The target was the ATP-dependent Clp protease adapter protein ClpS from Verrucomicrobiota.

Target sequence: MAVAQLTSPEVVKEESVEDKVKEAFDQLWGVIVWNDPINLMSYVVYVFQRVLKMSKQDATRHMLEVHNKGKSMVAKETKEKAELLVHQLQGFGLQATMEKT

Starting minibinder sequence: RRFPNFSRAEEDEVVRKKAANQPEMEALFERDLAAYLAARGGGDDEDDDEEIFRDFAGIQERHYRAFLAR

Predicted complex (target, then binder):
């Protein structure tokens, strides 16, 4: 009987789907929109619906958080997606940033 | 500056006018936004975001300037 070596690094190096999901989840970034003294509430609601693809109800809830609490975390995404969303929100004239969660 | 079409003094006044007139300003903006979207609705929902931003920023800016003049 030959004892097989556990020296197949290629197999050991293959990450499970669960491991890849965990790594992506561990690197999630929150997209933050900050209170904006210029833009109207209805404009903010529209931008949230268009960029973040949320319902009018959810967009309104987040807009009210921005207005009443100074900011709202409107999305949690991978770094690359969060960067895209921040860029798009800033392109619509909103004050948006991202932070590690 | 975030709002290149407004001076700092104009931005401060916009904040005051918004606080004093917000229900009216929101109602007028929602009306004009609805009209804008209806006019564009003959086309594709995947319009260029930059074009849409310019149009909306223009609508919002015109509303603010009208209130600044009051």
């Amino acid at each position: 009987m030959a004892v097989a070596q556990l020296t197949s690094p290629e197999v050991v190096k293959e990450e499970s789907v669960e491991d890849k999901v965990k790594e992506a989840f561990d690197q999630l970034w929150g997209v933050i929109v900050w209170n904006d003294p210029i833009n109207l509430m209805s404009y903010v609601v529209y931008v949230f619906q268009r960029v973040l693809k949320m319902s009018k109800q959810d967009a309104t809830r987040h807009m009210l958080e921005v207005h009443n609490k100074g900011k709202s975390m409107v999305a949690k995404e991978t770094k690359e997606k969060a960067e895209l969303l921040v860029h798009q929100l800033q392109g619509f004239g909103l004050q948006a940033t991202m932070e590690k969660t | 500056r975030r709002f290149p079409n407004f001076s700092r003094a104009e931005e401060d006044e916009v904040v005051r006018k918004k606080a004093a007139n917000q229900p009216e300003m929101e109602a007028l903006f929602e009306r004009d936004l609805a009209a804008y979207l209806a006019a564009r609705g003959g086309g594709d929902d995947e319009d260029d975001d930059e074009e849409i931003f310019r149009d909306f920023a223009g609508i919002q800016e015109r509303h603010y300037r009208a209130f600044l003049a009051r």

All structures and outcomes here were computed rather than measured, so every statement about binding is a prediction drawn from a modelled interface.

The change A57I, in the binder's second helix, left the modelled interface essentially unchanged. Neither alanine nor the larger isoleucine held a steady contact with the target, so the added hydrophobic surface apparently found no partner in this setting. A few contacts shifted along the first helix, and the starting design was retained.

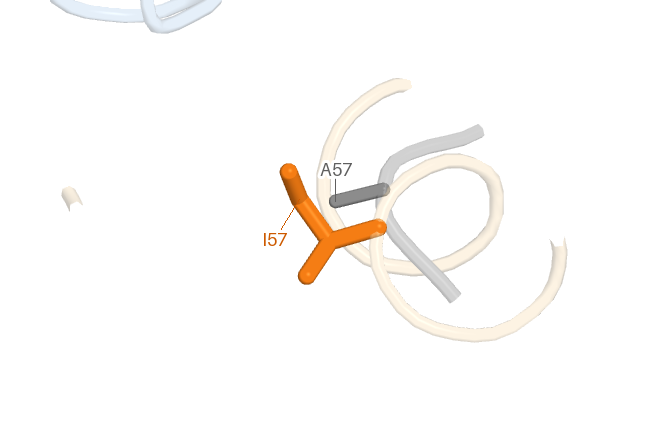
The A57I change, with the old side chain in gray and the new in orange; target residues, blue in close-ups, are too distant to appear here. Dashes in these pictures mark polar contacts in a single prediction; a bond that most other predictions lack is treated as absent in the text.

With F56V, also in the second helix, the modelled interface improved greatly. Valine lay against the target's Tyr43 and Tyr46, just as phenylalanine had. Binder Ile52 gained contacts with target Tyr46 and Arg50, while binder Met25 and Phe53 drew back from target Leu40 and Gly91, respectively. The smaller side chain may have let the helix settle better against the bulky tyrosines. This variant became the best design so far.

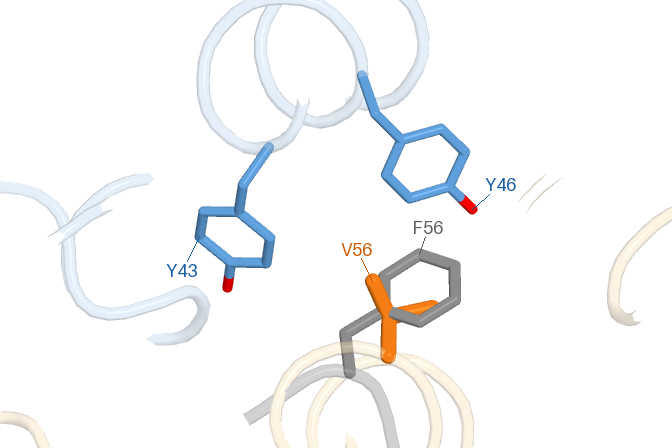
F56V beside the target's Tyr43 and Tyr46.

The modelled interface deteriorated with Q22P, in the first helix. Glutamine had only brushed target Met41, and proline made no lasting contact. Farther away, binder Val56 lost target Tyr46, and binder Gln60 no longer rested against target Leu40. Proline lacks the backbone hydrogen needed for helical hydrogen bonding, so a disturbed helix was a plausible cause. The change was dropped.

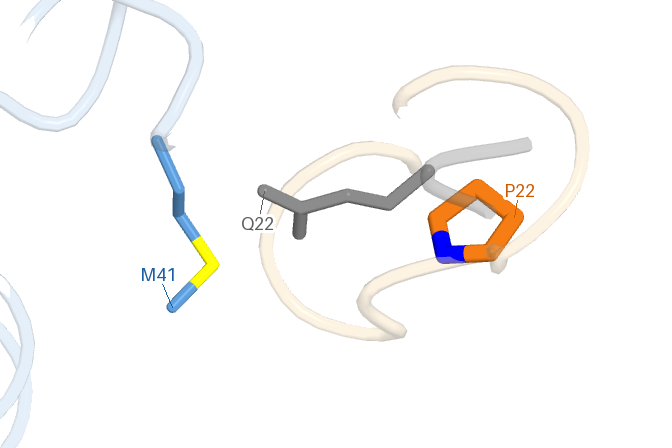
Q22P, shown with the target's Met41.

Combining E46D, in a binder loop, with I52Y, in the second helix, made the modelled interface deteriorate. Position 46 had no stable contact with either acidic residue. At position 52, tyrosine kept isoleucine's contact with target Arg50 but lost Tyr46, and binder Asp49 parted from target Phe92. These losses pointed toward I52Y, although this variant alone could not separate the changes. Neither was kept.

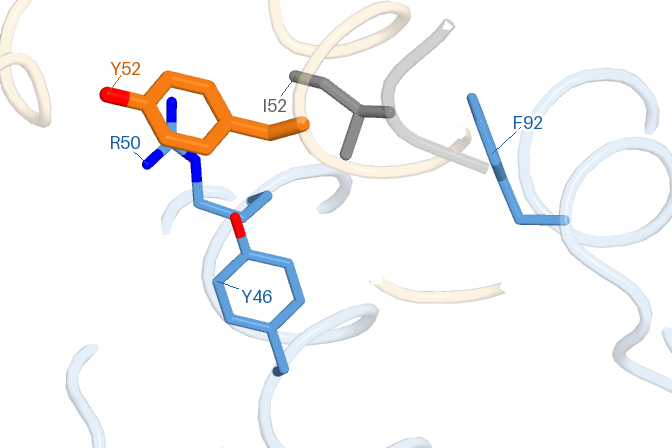
I52Y among the target's Tyr46, Arg50 and Phe92.

R2F, in the binder's amino-terminal loop, made no appreciable difference to the modelled interface. Arginine had lain along target Gly93 and Gln95, whereas phenylalanine only grazed Ile38 and Gly93. The arginine contacts therefore seemed to contribute little in this design, and the ring offered nothing better. Arg2 stayed.

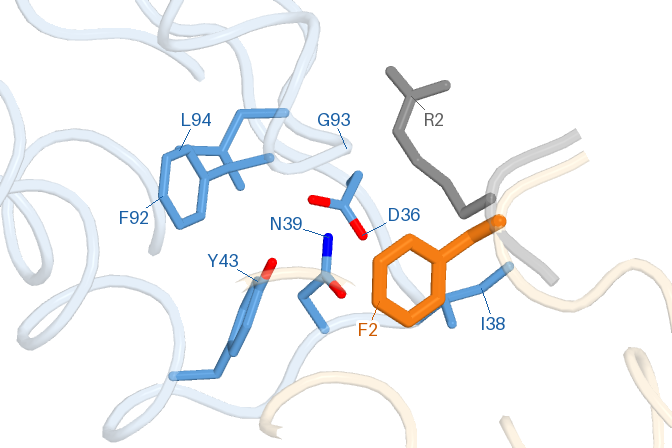
R2F with nearby target residues, including Ile38, Phe92 and Gly93.

E26L, in the first helix, caused the modelled interface to deteriorate sharply. Glutamate had touched target Leu40 and Met41 while hydrogen bonding to the backbone of Met41 and Ser42 and to the Ser42 side chain. Leucine kept only the Leu40 contact. A target helix begins at Met41, and a carboxylate suits the exposed backbone amides at such a helix end. Losing those bonds with nothing to replace them probably explained the result, and the change was discarded.

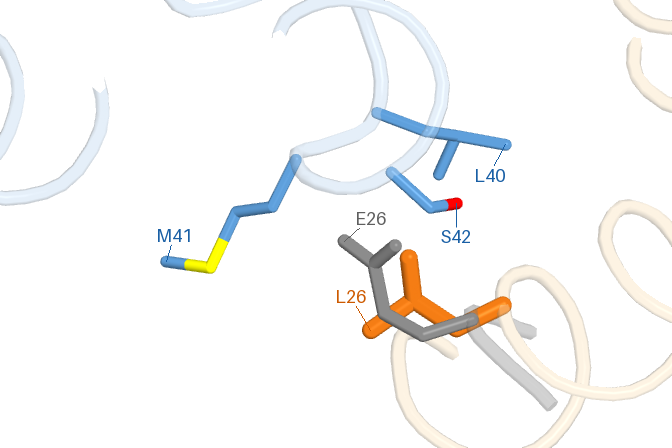
E26L next to the target's Leu40, Met41 and Ser42.

In the variant F3V/Q60W, the modelled interface deteriorated. In the binder's terminal loop, Phe3 had rested on target Ile38, but valine only skimmed Ile38 and Asn39. In the second helix, Gln60 had hydrogen bonded to target Asn39 and the Leu40 backbone while lying against Leu40 and Tyr43; tryptophan merely leaned on Asn39. Binder Val56 also lost target Tyr46. Either change could have been costly, and both were set aside.

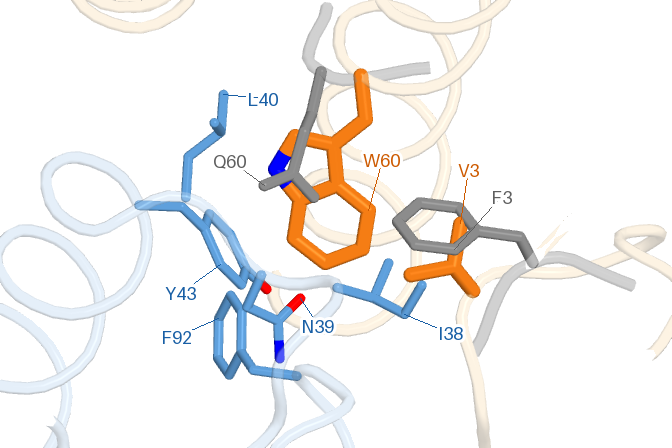
Q60W and F3V with the target's Ile38, Asn39, Leu40, Tyr43 and Phe92.

When I52Y was made alone, the modelled interface deteriorated. As in E46D/I52Y, position 52 kept target Arg50 but lost Tyr46, and binder Asp49 lost target Phe92. The tyrosine was thus enough to do harm without E46D, perhaps because its long, rigid ring fitted this space less well than a compact aliphatic group. Ile52 was retained.

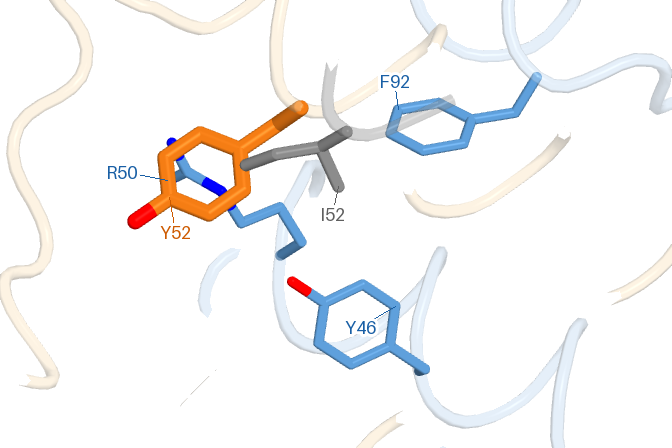
The single change I52Y, with the target's Tyr46, Arg50 and Phe92.

F53R/H63V, a pair in the second helix, improved the modelled interface. Arginine kept phenylalanine's contact with target Phe92 and also reached Gly91, while valine lightly touched target Leu40, where histidine had made no steady contact. The gain came even though binder Asp49 lost target Phe92 and binder Ile52 lost target Tyr46, so those same losses may not fully explain the I52Y result. Arginine's reach may have helped, but neither change was tested alone. Both entered the best design so far.

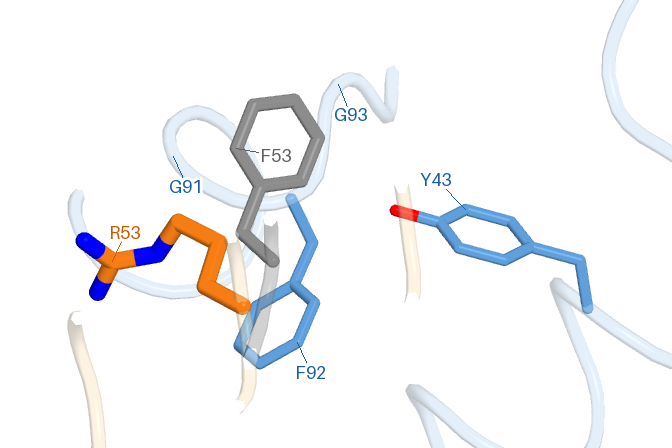
F53R near the target's Tyr43, Gly91, Phe92 and Gly93.

A57I was then made on this background, and the modelled interface improved. Alanine had scarcely reached target Tyr43, whereas isoleucine settled against the ring of Phe92, a good hydrophobic match. Binder Arg53 also gained a hydrogen bond to the backbone of target Gly91. Since the same change had been neutral in the starting design, its value probably depended on the altered neighbours, such as binder positions 53 and 56. It was carried forward.

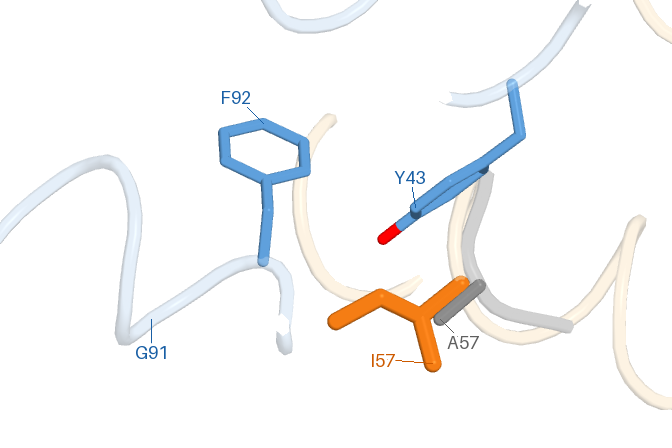
A57I with the target's Tyr43, Gly91 and Phe92.

With E11D/Q22F, both in the first helix, the modelled interface deteriorated. The shorter aspartate gave up the contact that glutamate had made with target Ile38. Phenylalanine made fuller contact with target Met41 than glutamine had, but any benefit was evidently outweighed. The two effects could not be separated, and the pair was not adopted.

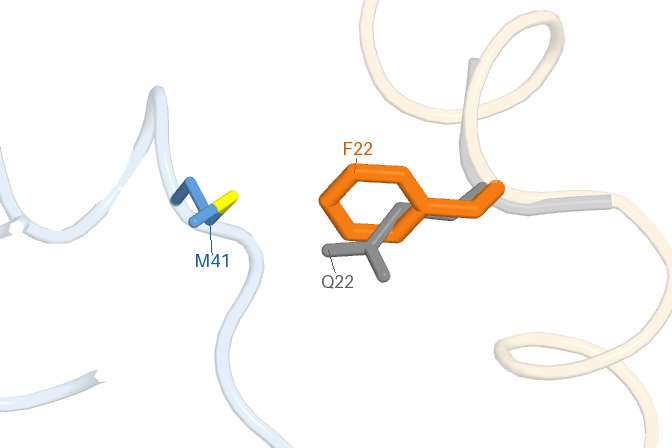
Q22F beside the target's Met41.

The first-helix pair M25S/E26D led the modelled interface to deteriorate. Serine sat against target Leu40, which methionine had only grazed. Aspartate preserved glutamate's hydrogen bonds to target Ser42 but lost the bond to the Met41 backbone and the contacts with Leu40 and Met41. Binder Lys18 and Leu37 also lost target Leu40 and Tyr46, respectively, suggesting a looser fit along the helix. The best design so far stood.

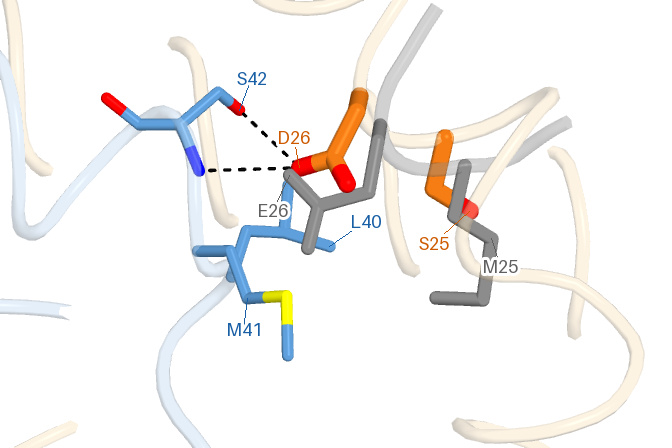
E26D and M25S with the target's Leu40, Met41 and Ser42.

The modelled interface held steady with R2Y/E26V. Tyrosine traded the binder loop's contacts with target Gln90 and Gly93 for Pro37 and Ile38. Valine touched target Ser42 but made none of glutamate's hydrogen bonds, and binder Leu37 lost target Tyr46. However, binder Gln22 now met target Leu40 and hydrogen bonded to the Met41 backbone. That substitute bond, not gained with E26L, may explain why losing glutamate was tolerated here. Neither change was kept.

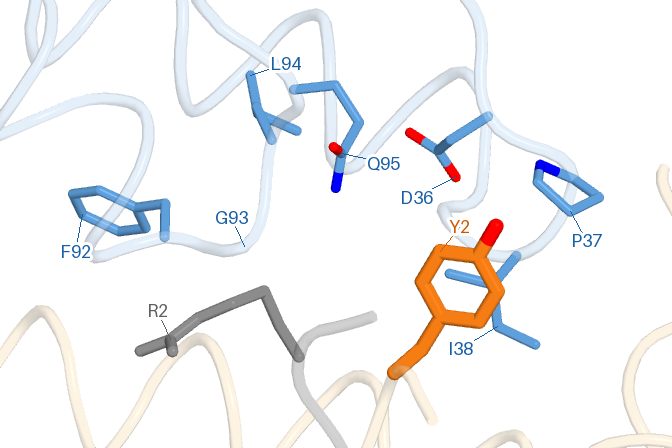
R2Y with surrounding target residues, including Pro37, Ile38 and Gly93.

E26D by itself left the modelled interface about level, and glutamate was retained. Aspartate bonded to target Ser42, while binder Gln22 again took over the Met41 backbone bond and the Leu40 contact. Binder Leu37 lost target Tyr46 without evident net cost. The comparison implicated M25S in the deterioration of M25S/E26D, at least in that pairing, where Gln22 had not filled the gap.

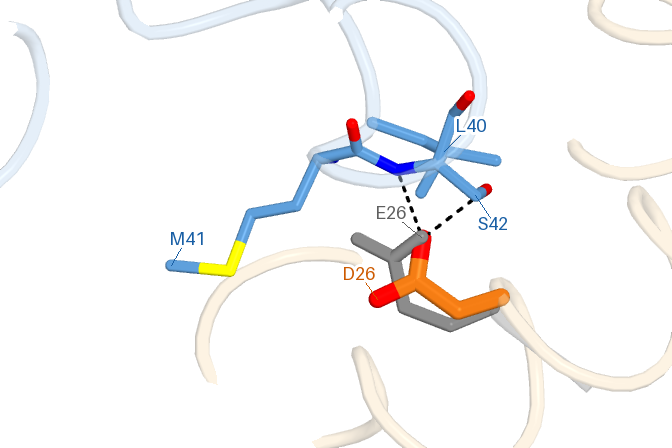
E26D next to the target's Leu40, Met41 and Ser42.

M25W/R53S changed a residue in each helix, and the modelled interface deteriorated. Tryptophan, like methionine, made only glancing contact with target Leu40. Serine still touched target Phe92 but lost arginine's contact and backbone hydrogen bond with Gly91. A new salt bridge from binder Arg2 to target Asp36 did not compensate. Lost reach at position 53 was a plausible cause, though a cost from the bulky tryptophan could not be excluded. Both changes were dropped.

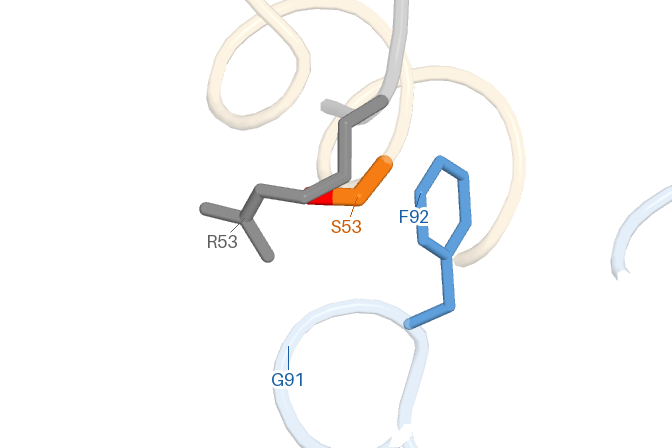
R53S beside the target's Gly91 and Phe92.

On its own, R2Y neither improved nor worsened the modelled interface appreciably. Arginine had hydrogen bonded to the backbone of target Gln90 and touched Gly93, whereas tyrosine lay across Asp36, Pro37 and Ile38. The binder's loop appeared able to use either patch to similar effect, and Arg2 remained.

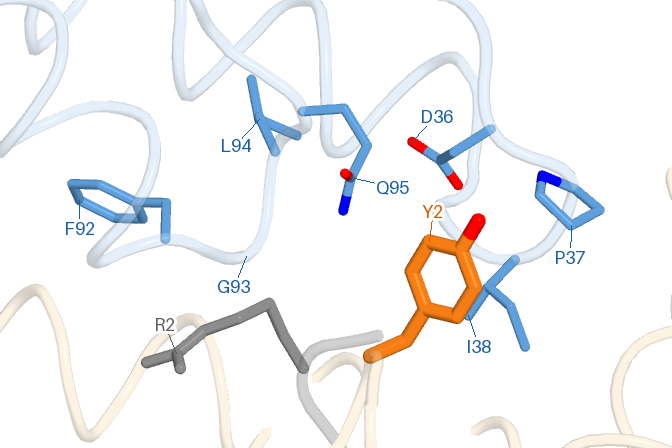
R2Y with the target's Asp36 to Ile38 and Phe92 to Gln95.

Y64F, in the second helix, improved the modelled interface. Removing the hydroxyl cost hydrogen bonds to the backbone of target Ile38 and Leu40, but the ring stayed against both residues. Elsewhere, binder Arg2 gained a salt bridge with target Asp36, a hydrogen bond to the Gly93 backbone and contact with Gln95. A buried hydroxyl must shed its water, and its bonds may not have repaid that cost; the new Arg2 contacts may also have contributed. The change joined the best design so far.

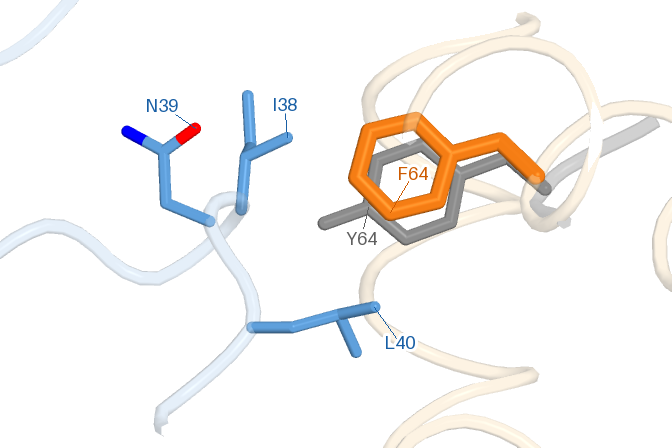
Y64F against the target's Ile38, Asn39 and Leu40.

With E11D alone, in the first helix, the modelled interface deteriorated. This time aspartate kept glutamate's contact with target Ile38, but binder Arg2 lost its interactions with target Asp36, Gly93 and Gln95. The contacts did not reveal how shortening one side chain affected the other. The result suggested that E11D had also contributed to the decline of E11D/Q22F, and Glu11 was retained.

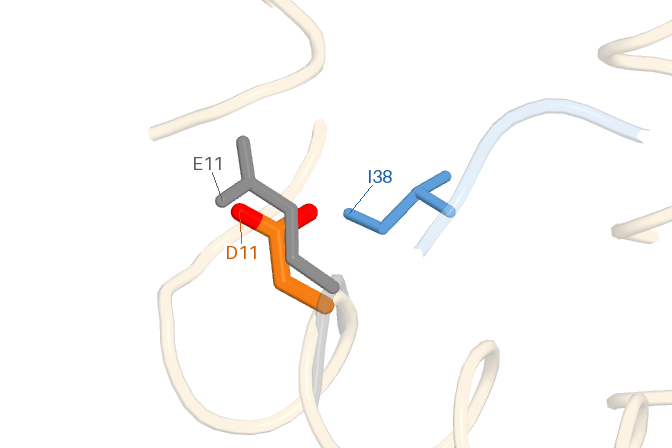
E11D beside the target's Ile38.

The best design overall carried F53R/F56V/A57I/H63V/Y64F. Its modelled interface was greatly improved over the start and was predicted with confidence.

Final sequence: RRFPNFSRAEEDEVVRKKAANQPEMEALFERDLAAYLAARGGGDDEDDDEEIRRDVIGIQERVFRAFLAR

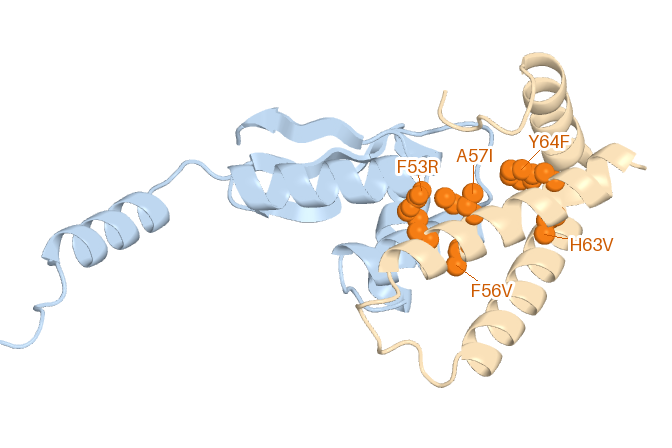
The whole final complex, with the target in pale blue, the binder in pale orange and side chains that differ from the start as orange spheres.

Taken together, the predictions favored a binder that surrounded the target's Pro37 to Leu40 loop with nonpolar surface and well-placed hydrogen bonds. Binder Phe3, Val15, Met25, Phe29 and Phe64 supplied the former, and Lys18 and Gln60 the latter, with glutamate preferred to aspartate at position 11. The start of the target helix at Met41 and Ser42 appeared to need a polar partner, provided by binder Glu26 or, in some variants, with help from Gln22.

Along the target's Tyr43, Tyr46 and Arg50, the models preferred compact aliphatic residues to aromatic ones at binder positions 52 and 56, alongside Leu33, Leu37 and a salt bridge from Asp49. At target Gly91 and Phe92, they favored a long hydrogen bond donor, binder Arg53, paired with hydrophobic Ile57, although Arg53 arrived together with Val63. Binder position 2 tolerated either arginine or an aromatic ring. The predictions argued against proline at binder position 22, against removing the Glu26 hydrogen bonds without a substitute and, less certainly because the changes came in pairs, against small residues at positions 3, 25 and 53 or tryptophan at position 60.